# Nanobody variants against a RelE/ParE family toxin

The nanobody covers a mostly helical surface, plus an adjoining stretch of strand, on a type II toxin-antitoxin system RelE/ParE family toxin from Micrococcaceae. This surface mixes hydrophobic side chains with polar and charged ones. All structures here are predicted, and every binding outcome is computed from them rather than measured.

Target sequence: MTSLRVVTTKQADADINAATDHYVAQGNTKAALGFVDTLEEAKTLLSKHPHLGSLRFAIELNIAEIRAFTLQRFPYIIFYSLFADTIRIHRVLHTARDIPPRFLEN

Starting nanobody: EVQLVESGGGLVQPGGSLRLSCAASGFLILVSTMSWVRQAPGKGLEWIGRITHKGDTDYNPSLESLVTISRDNSKNTLYLQMNSLRAEDTATYYCARAYLFAESYDSPDSMDVWGQGTTVTVSS

Backbone model:
Amino acid sequence: MTSLRVVTTKQADADINAATDHYVAQGNTKAALGFVDTLEEAKTLLSKHPHLGSLRFAIELNIAEIRAFTLQRFPYIIFYSLFADTIRIHRVLHTARDIPPRFLEN
Amino acid sequence: EVQLVESGGGLVQPGGSLRLSCAASGFLILVSTMSWVRQAPGKGLEWIGRITHKGDTDYNPSLESLVTISRDNSKNTLYLQMNSLRAEDTATYYCARAYLFAESYDSPDSMDVWGQGTTVTVSS
């Protein structure tokens, strides 16, 4: 088994575009490019290793079996689920802006 | 604030060539997947092709021999080169920004920013 199918929700698509547009609006083209590249690396990694994401948020978010994968070098977390042979990315959220700090402790 | 503006449409004779431009503002084509779509009078939307942020292209097989998509990242501009134009290529041509990881890249539902369109008429 080499790779699982990865899909995004409409909300995840909007999250990704908002993040990319944010870096561009700040005049930070290097960060925008890096974010897109890091997201693609994460998508590929999760397609091959779907259980890498932590279940630590599942209770606090009241969403059974939602997994969280923290991006390298960027303050974003991918929230996804694994059902059958499909990974569904639900959200891509900024740790400082979109996630209450108490969920990020430990 | 995020905008796409197409230009370069007009009247062209059968067998002619035309290059359409799509100027982007408020975002960078360099980090985006971009598509061209057309709509002939009285018909639905027809996907032409796309170029990914890495520069890879994919085309509608029925149009692949007639079109080439390219971009100039320094001008933040997307291009559609069309050759050997026929009367059936008469349409309004739109550029659009696709979602980065869209599962279906040939559907209008996978696109979040659209231009106003530019009209191409192929007639003697």
């Amino acid at each position: 088994m080499t790779s699982l199918r990865v899909v995004t929700t409409k909300q995840a698509d909007a999250d990704i575009n908002a993040a990319t547009d944010h870096y561009v609006a700040q005049g930070n083209t290097k960060a925008a490019l890096g974010f897109v590249d890091t997201l693609e690396e994460a998508k590929t990694l999760l397609s091959k290793h779907p259980h890498l994401g932590s279940l630590r948020f599942a209770i606090e978010l009241n969403i059974a079996e939602i997994r969280a994968f923290t991006l390298q070098r960027f303050p974003y977390i991918i929230f996804y689920s694994l059902f059958a042979d499909t990974i569904r990315i639900h959200r891509v959220l900024h740790t400082a802006r979109d996630i209450p700090p108490r969920f990020l402790e430990n | 604030e995020v905008q796409l503006v197409e230009s370069g449409g007009g009247l062209v004779q059968p067998g002619g060539s035309l290059r359409l431009s799509c100027a982007a503002s408020g975002f960078l084509i360099l980090v985006s997947t971009m598509s061209w779509v057309r709509q002939a009078p009285g018909k639905g939307l027809e996907w032409i092709g796309r170029i990914t942020h890495k520069g890879d292209t994919d085309y509608n097989p029925s149009l692949e021999s007639l079109v080439t998509i390219s971009r100039d990242n320094s001008k933040n501009t997307l291009y559609l080169q069309m050759n050997s134009l026929r009367a059936e290529d008469t349409a309004t041509y739109y550029c659009a920004r696709a979602y980065l990881f869209a599962e279906s890249y040939d559907s209008p539902d996978s696109m979040d920013v659209w231009g106003q369109g530019t009209t191409v008429t192929v007639s003697s």

Numbering runs sequentially along each chain and follows no antibody scheme. Residues belong to the binder unless marked as the target's. Each variant is made from, and compared with, the best design so far, called the working design.

## E103R

When it comes to E103R, predicted binding stays about where it was. Glu103 in CDR3 forms a salt bridge with target Arg5 and rests against target Val7. Arginine keeps the valine contact but puts two positive charges close together, which suggests that this charge pair matters little. The working design keeps Glu103.

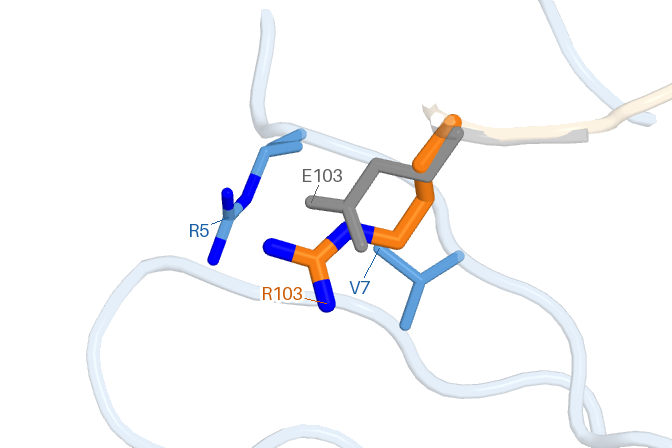
E103R beside target Arg5 and Val7, with the old side chain in gray, the new one in orange and target residues in blue. Throughout, dashed lines are the polar contacts of just the one model drawn; a bond that most other predictions lack is treated as absent in the text.

## F27Q and L30D

With F27Q and L30D together, modelled affinity roughly holds. In CDR1, Phe27 only grazes target Asp21 and Val24, and glutamine grazes just the valine. Leu30 lies against target Leu33, a contact that aspartate mostly gives up at little apparent cost. Neither mutation is kept.

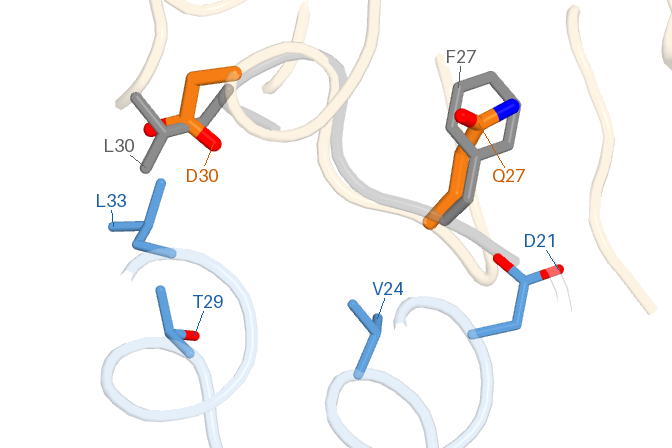
F27Q and L30D with target Asp21, Val24, Thr29 and Leu33.

## Y99R

Carrying Y99R, the binder is predicted to bind more readily. Tyr99 in CDR3 sits against target Asp13. Arginine keeps that contact and adds a salt bridge to the carboxylate, a plausible source of the gain in this version of the loop. Y99R enters the working design.

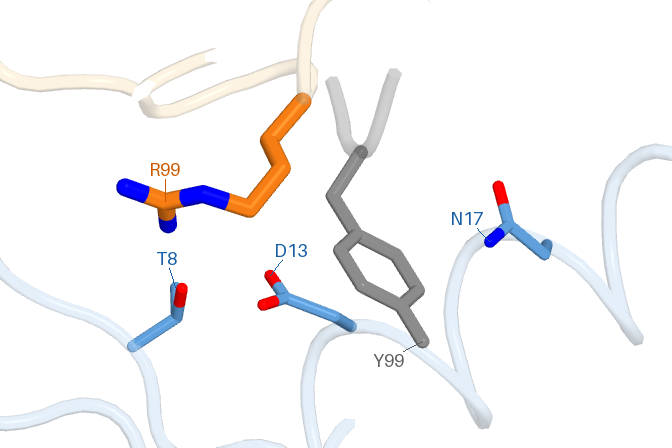
Y99R with target Thr8, Asp13 and Asn17.

## A98G and F101W

A98G with F101W is expected to improve binding. Phe101 in CDR3 nestles among target Thr8, Ile16, Leu39, Glu40, Lys43 and Ile89. The larger tryptophan loses target Glu40, but reaches target Ile78 and hydrogen-bonds to the backbone of target Leu39. Position 98 makes no lasting contact as either residue, though glycine could change how the loop bends. The credit cannot be divided, and both mutations are carried forward.

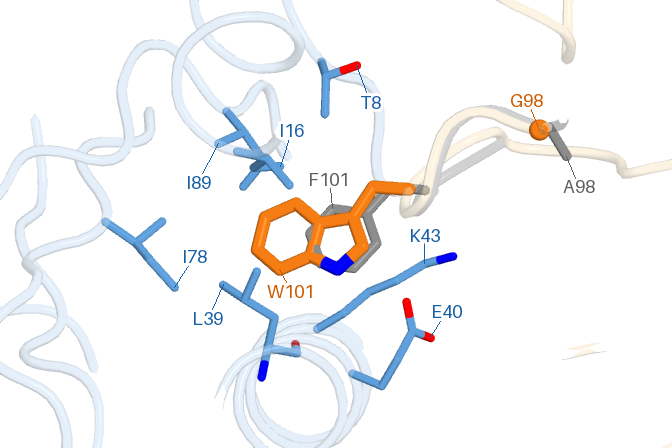
A98G and F101W with target Ile16, Leu39, Ile78, Ile89 and their neighbours.

## L30F and R97T

When it comes to L30F with R97T, predicted binding gets far worse. In the working design, Leu30 touches target Thr29 and Leu33, while Arg97 in CDR3 only brushes target Asn17. The variant cannot be placed reliably on the target, so either the bulkier ring or the loss of arginine could be responsible. Both mutations are dropped.

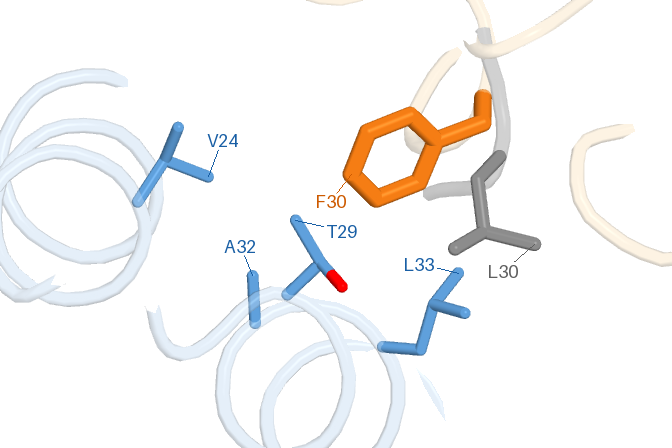
L30F with target Val24, Thr29, Ala32 and Leu33.

## W101Y alongside Arg99

As a result of W101Y, computed affinity falls sharply. Tyrosine occupies the same site and touches target Glu40, but loses target Ile78 and Ile89 and the backbone hydrogen bond to target Leu39. Nearby, Arg99 loses a hydrogen bond to target Thr8 and Leu100 leaves target Ile16, while His53 in CDR2 switches its hydrogen bond from target Asp37 to Glu40. This version of CDR3 seems to sit less well with the smaller ring, and Trp101 stays.

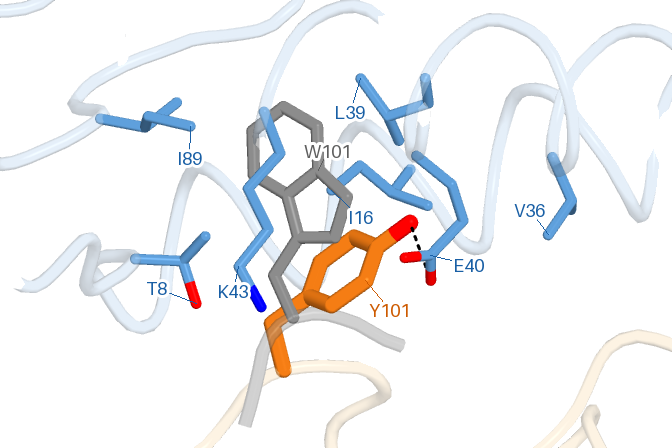
W101Y with target Thr8, Ile16, Leu39, Glu40, Lys43 and Ile89.

## R99Y

With R99Y, the modelled binder takes to the target more readily. Arginine's salt bridge to target Asp13 and hydrogen bond to target Thr8 give way to a ring lying across target Asp13 and Asn17. Elsewhere, Leu28 gains target Thr29, Val31 trades target Thr20 for Val36, and His53 bonds to target Glu40 instead of Asp37.

The earlier preference at 99 is thus reversed once Gly98 and Trp101 are present, perhaps because they seat the loop differently. Tyr99 returns to the working design.

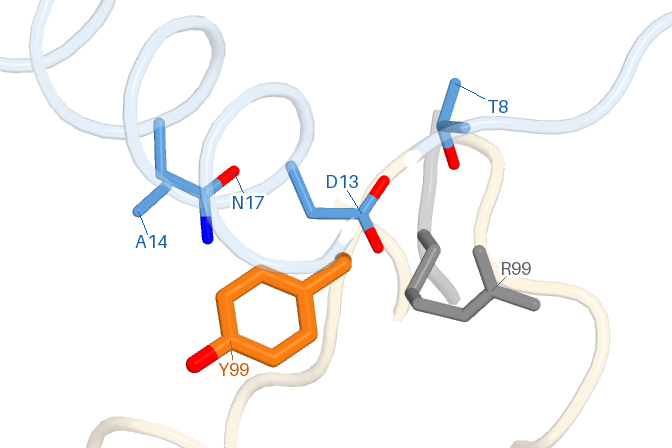
R99Y with target Thr8, Asp13, Ala14 and Asn17.

## D112L

D112L is predicted to impair binding severely. Asp112 in CDR3 hydrogen-bonds to target Asn17, which leucine can only lean against. That asparagine also loses its hydrogen bond with the Gly98 backbone and its contact with Tyr99, so aspartate appears to support a small network. Asp112 is retained.

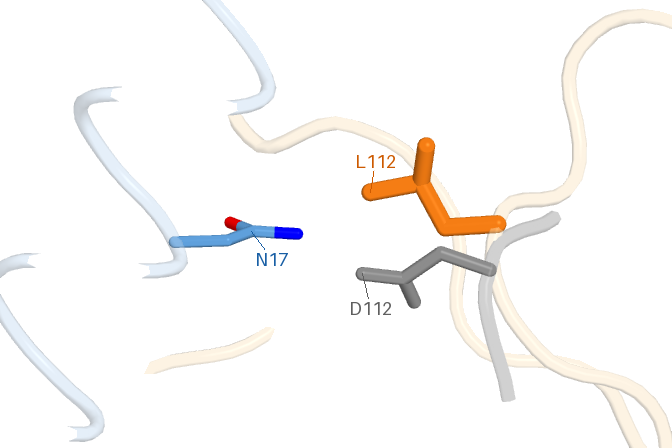
D112L with target Asn17.

## G26Y

As for G26Y, computed binding is essentially unchanged. Gly26 in CDR1 skims target Asp21 and Val24, and tyrosine, for all its size, only skims the valine. The ring seems to find little to grip, and the mutation is not adopted.

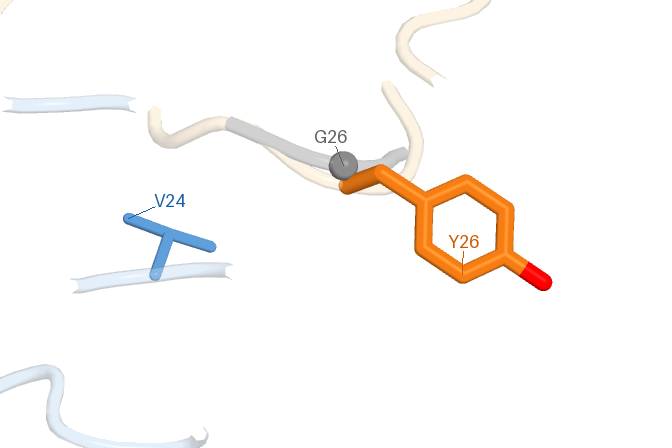
G26Y with target Val24.

## F27R

After F27R, predicted affinity stays about level. Arginine replaces phenylalanine's faint contacts with packing against target Thr29, and Val31 gains target Thr20. However, Leu28 comes away from target Val24 and Thr29, and Leu30 from target Leu33. These gains and losses may cancel. Phe27 stays.

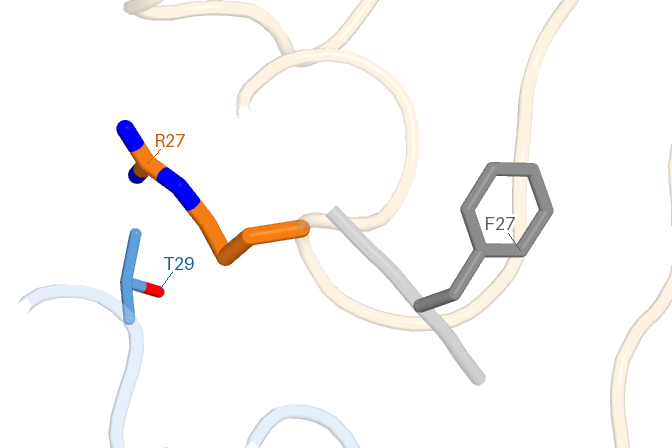
F27R with target Thr29, the old binder superimposed on the new pose.

## A102R and D112T

Given A102R and D112T, the binder is expected to bind less readily. Ala102 in CDR3 hardly reaches target Thr8 and Asp13, whereas arginine forms a salt bridge with the latter. Thr112 lacks aspartate's hydrogen bond to target Asn17, and Tyr99 slips off that residue too. The resemblance to D112L points toward position 112, but neither mutation is tested alone. Both are discarded.

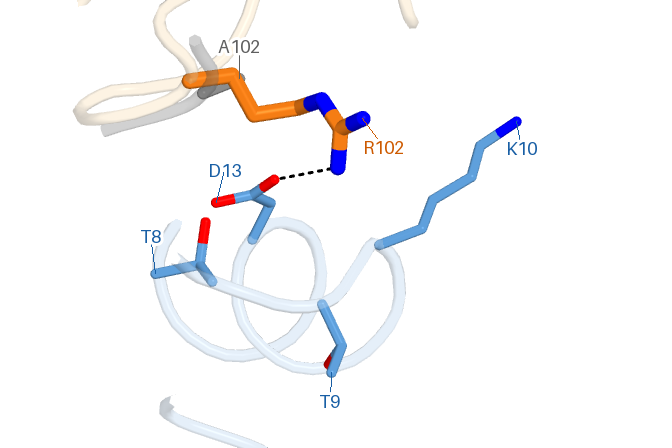
A102R with target Thr8, Thr9, Lys10 and Asp13.

## Y99T

Y99T greatly weakens predicted binding. Tyrosine spans target Asp13 and Asn17, while threonine touches only the aspartate. The short side chain probably leaves too much of this helix uncovered. The working design keeps Tyr99.

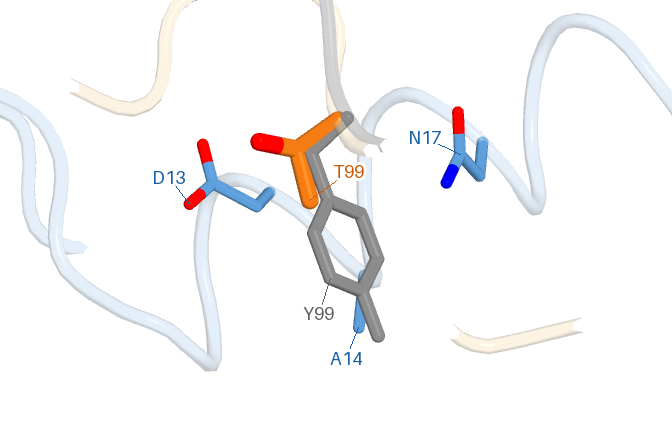
Y99T with target Asp13, Ala14 and Asn17.

## R97H

When it comes to R97H, modelled binding gets much worse. Arg97 now lies along target Asn17 and forms a salt bridge with target Asp21. Histidine is shorter and mostly neutral, so it is unlikely to do the same, although the variant's pose is too uncertain to show this. Arg97 stays.

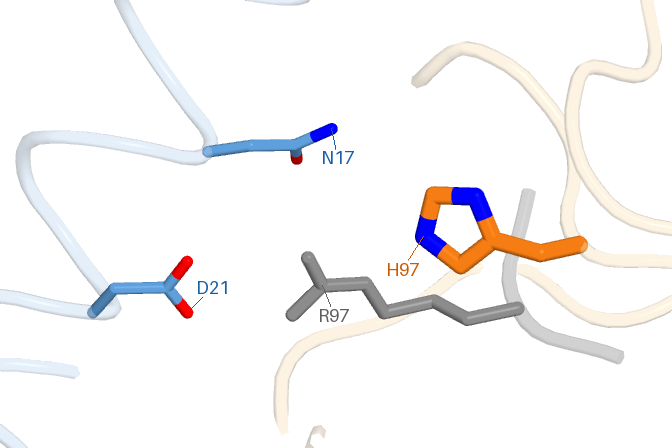
R97H with target Asn17 and Asp21.

## W101Y alongside Tyr99

As a result of W101Y, computed affinity increases. Like tryptophan here, tyrosine contacts target Ile16, Leu39, Glu40 and Lys43 and hydrogen-bonds to the glutamate. It loses target Thr8 and Ile89, and Leu100 loses target Ile16, so the contacts do not explain the gain.

This variant differs from the earlier W101Y variant only in having Tyr99 for Arg99, so the preferred ring at 101 depends on position 99. Tyr101 joins the working design.

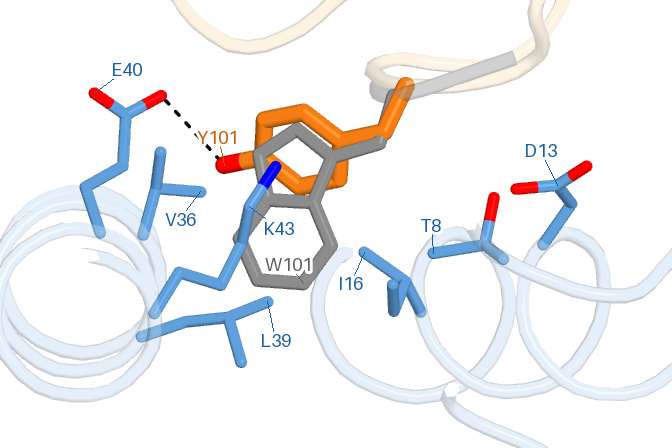
W101Y with target Thr8, Asp13, Ile16, Leu39, Glu40 and Lys43.

## Y99K

Carrying Y99K, the binder is predicted to bind far less readily. Lysine gains a salt bridge with target Asp13 but gives up target Asn17. The pose also shifts: Leu28 leaves target Thr29, Val31 moves from target Val36 to Ala32, and His53 bonds to target Asp37 in place of Glu40. A charge pair apparently cannot replace the ring's fit in this loop, and Tyr99 remains.

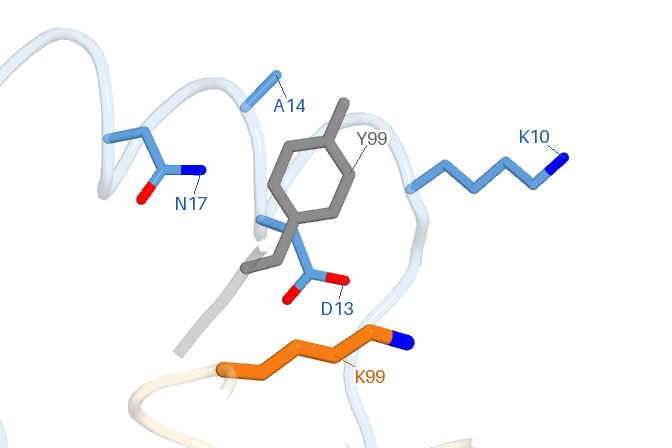
Y99K with target Lys10, Asp13, Ala14 and Asn17.

## A102S

A102S is expected to make little difference to binding. Alanine and serine both make only glancing contact with target Thr8 and Asp13, and the added hydroxyl gains no hydrogen bond to the target. Ala102 is kept.

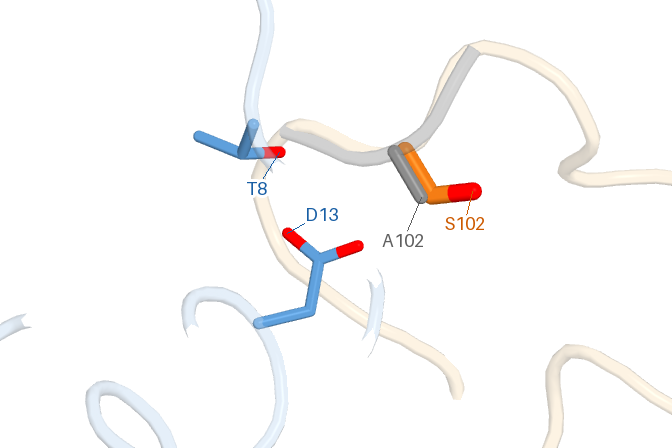
A102S with target Thr8 and Asp13.

## V31W

In the case of V31W, predicted binding gets far worse. Val31 in CDR1 fits among target Thr20, Leu33 and Val36. With tryptophan, no dependable pose emerges, plausibly because the indole is too large for that space. Val31 stays.

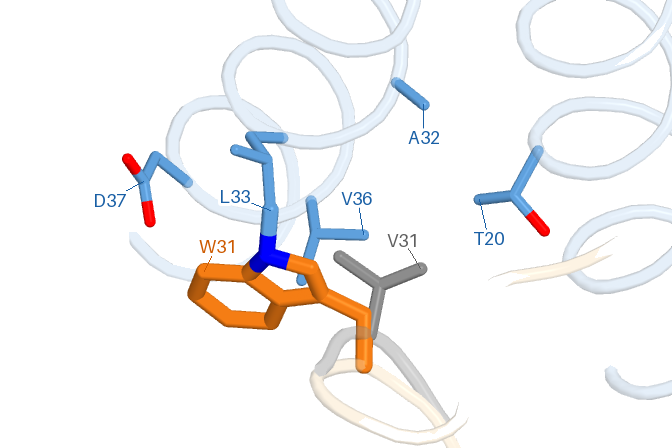
V31W with target Thr20, Ala32, Leu33, Val36 and Asp37.

## L30K

Following L30K, modelled affinity more or less holds. Lysine rests on target Leu33 as leucine does, presumably using the hydrocarbon part of its side chain. The working design keeps Leu30.

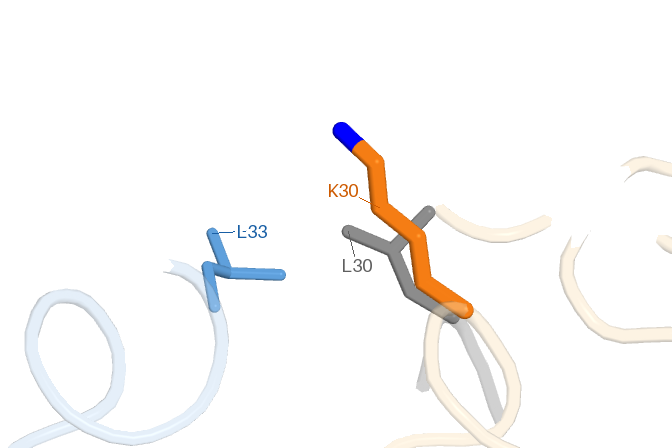
L30K with target Leu33.

## R97H and Y99W

With R97H and Y99W, the binder is expected to bind much less readily. The mutations replace both the arginine paired with target Asp21 and the tyrosine covering target Asp13 and Asn17, and the resulting pose is too uncertain to read. R97H alone already causes a large predicted loss, so this says little about tryptophan at 99. Neither is kept.

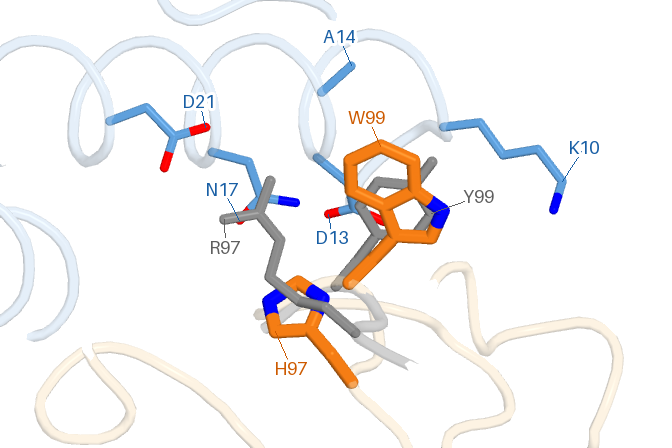
R97H and Y99W with target Lys10, Asp13, Ala14, Asn17 and Asp21.

## The final design: A98G and F101Y

The best design overall differs from the start by A98G and F101Y. Its predicted binding is far better, and its interface is modelled with confidence.

Final nanobody: EVQLVESGGGLVQPGGSLRLSCAASGFLILVSTMSWVRQAPGKGLEWIGRITHKGDTDYNPSLESLVTISRDNSKNTLYLQMNSLRAEDTATYYCARGYLYAESYDSPDSMDVWGQGTTVTVSS

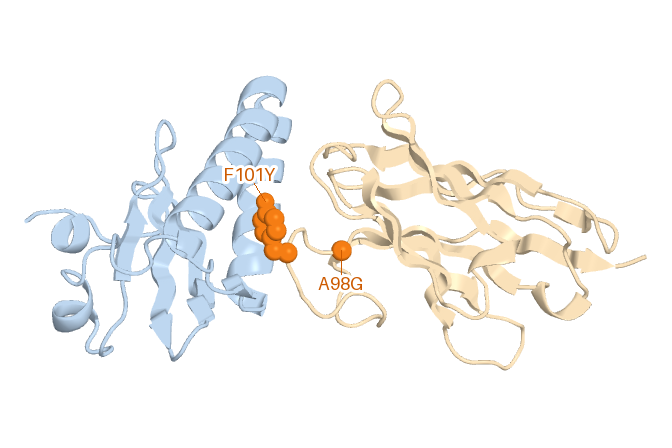
The whole final complex, with the target in pale blue, the binder in pale orange and the side chains that differ from the start as orange spheres.

## What the predictions favor

CDR3 carries most of the interface. Around target Asn17, the predictions favor Arg97, which also pairs with target Asp21, and the hydrogen-bonding Asp112. The Gly98 backbone bonds to the same asparagine, though that mutation is never tested alone. Tyrosines at 99 and 101 are the best pairing tried: one covers target Asp13 and Asn17, while the other meets target Ile16 and Leu39 and hydrogen-bonds to target Glu40. These positions are best chosen together, since their preferences reverse as the loop changes.

Outside CDR3, compact Val31 suits the space among target Thr20, Leu33 and Val36. His53 and Lys54 engage target Glu40 but are never varied. Positions 26, 27, 30, 102 and 103 each accept some change without a predicted gain.

The predictions argue against a bulky ring at 31, removing Arg97 or Asp112, and putting threonine or a positive side chain at 99 once the loop carries Gly98 with Trp101 or Tyr101. A new salt bridge to target Asp13 is not enough reason to expect tighter binding if contacts around target Asn17 are lost.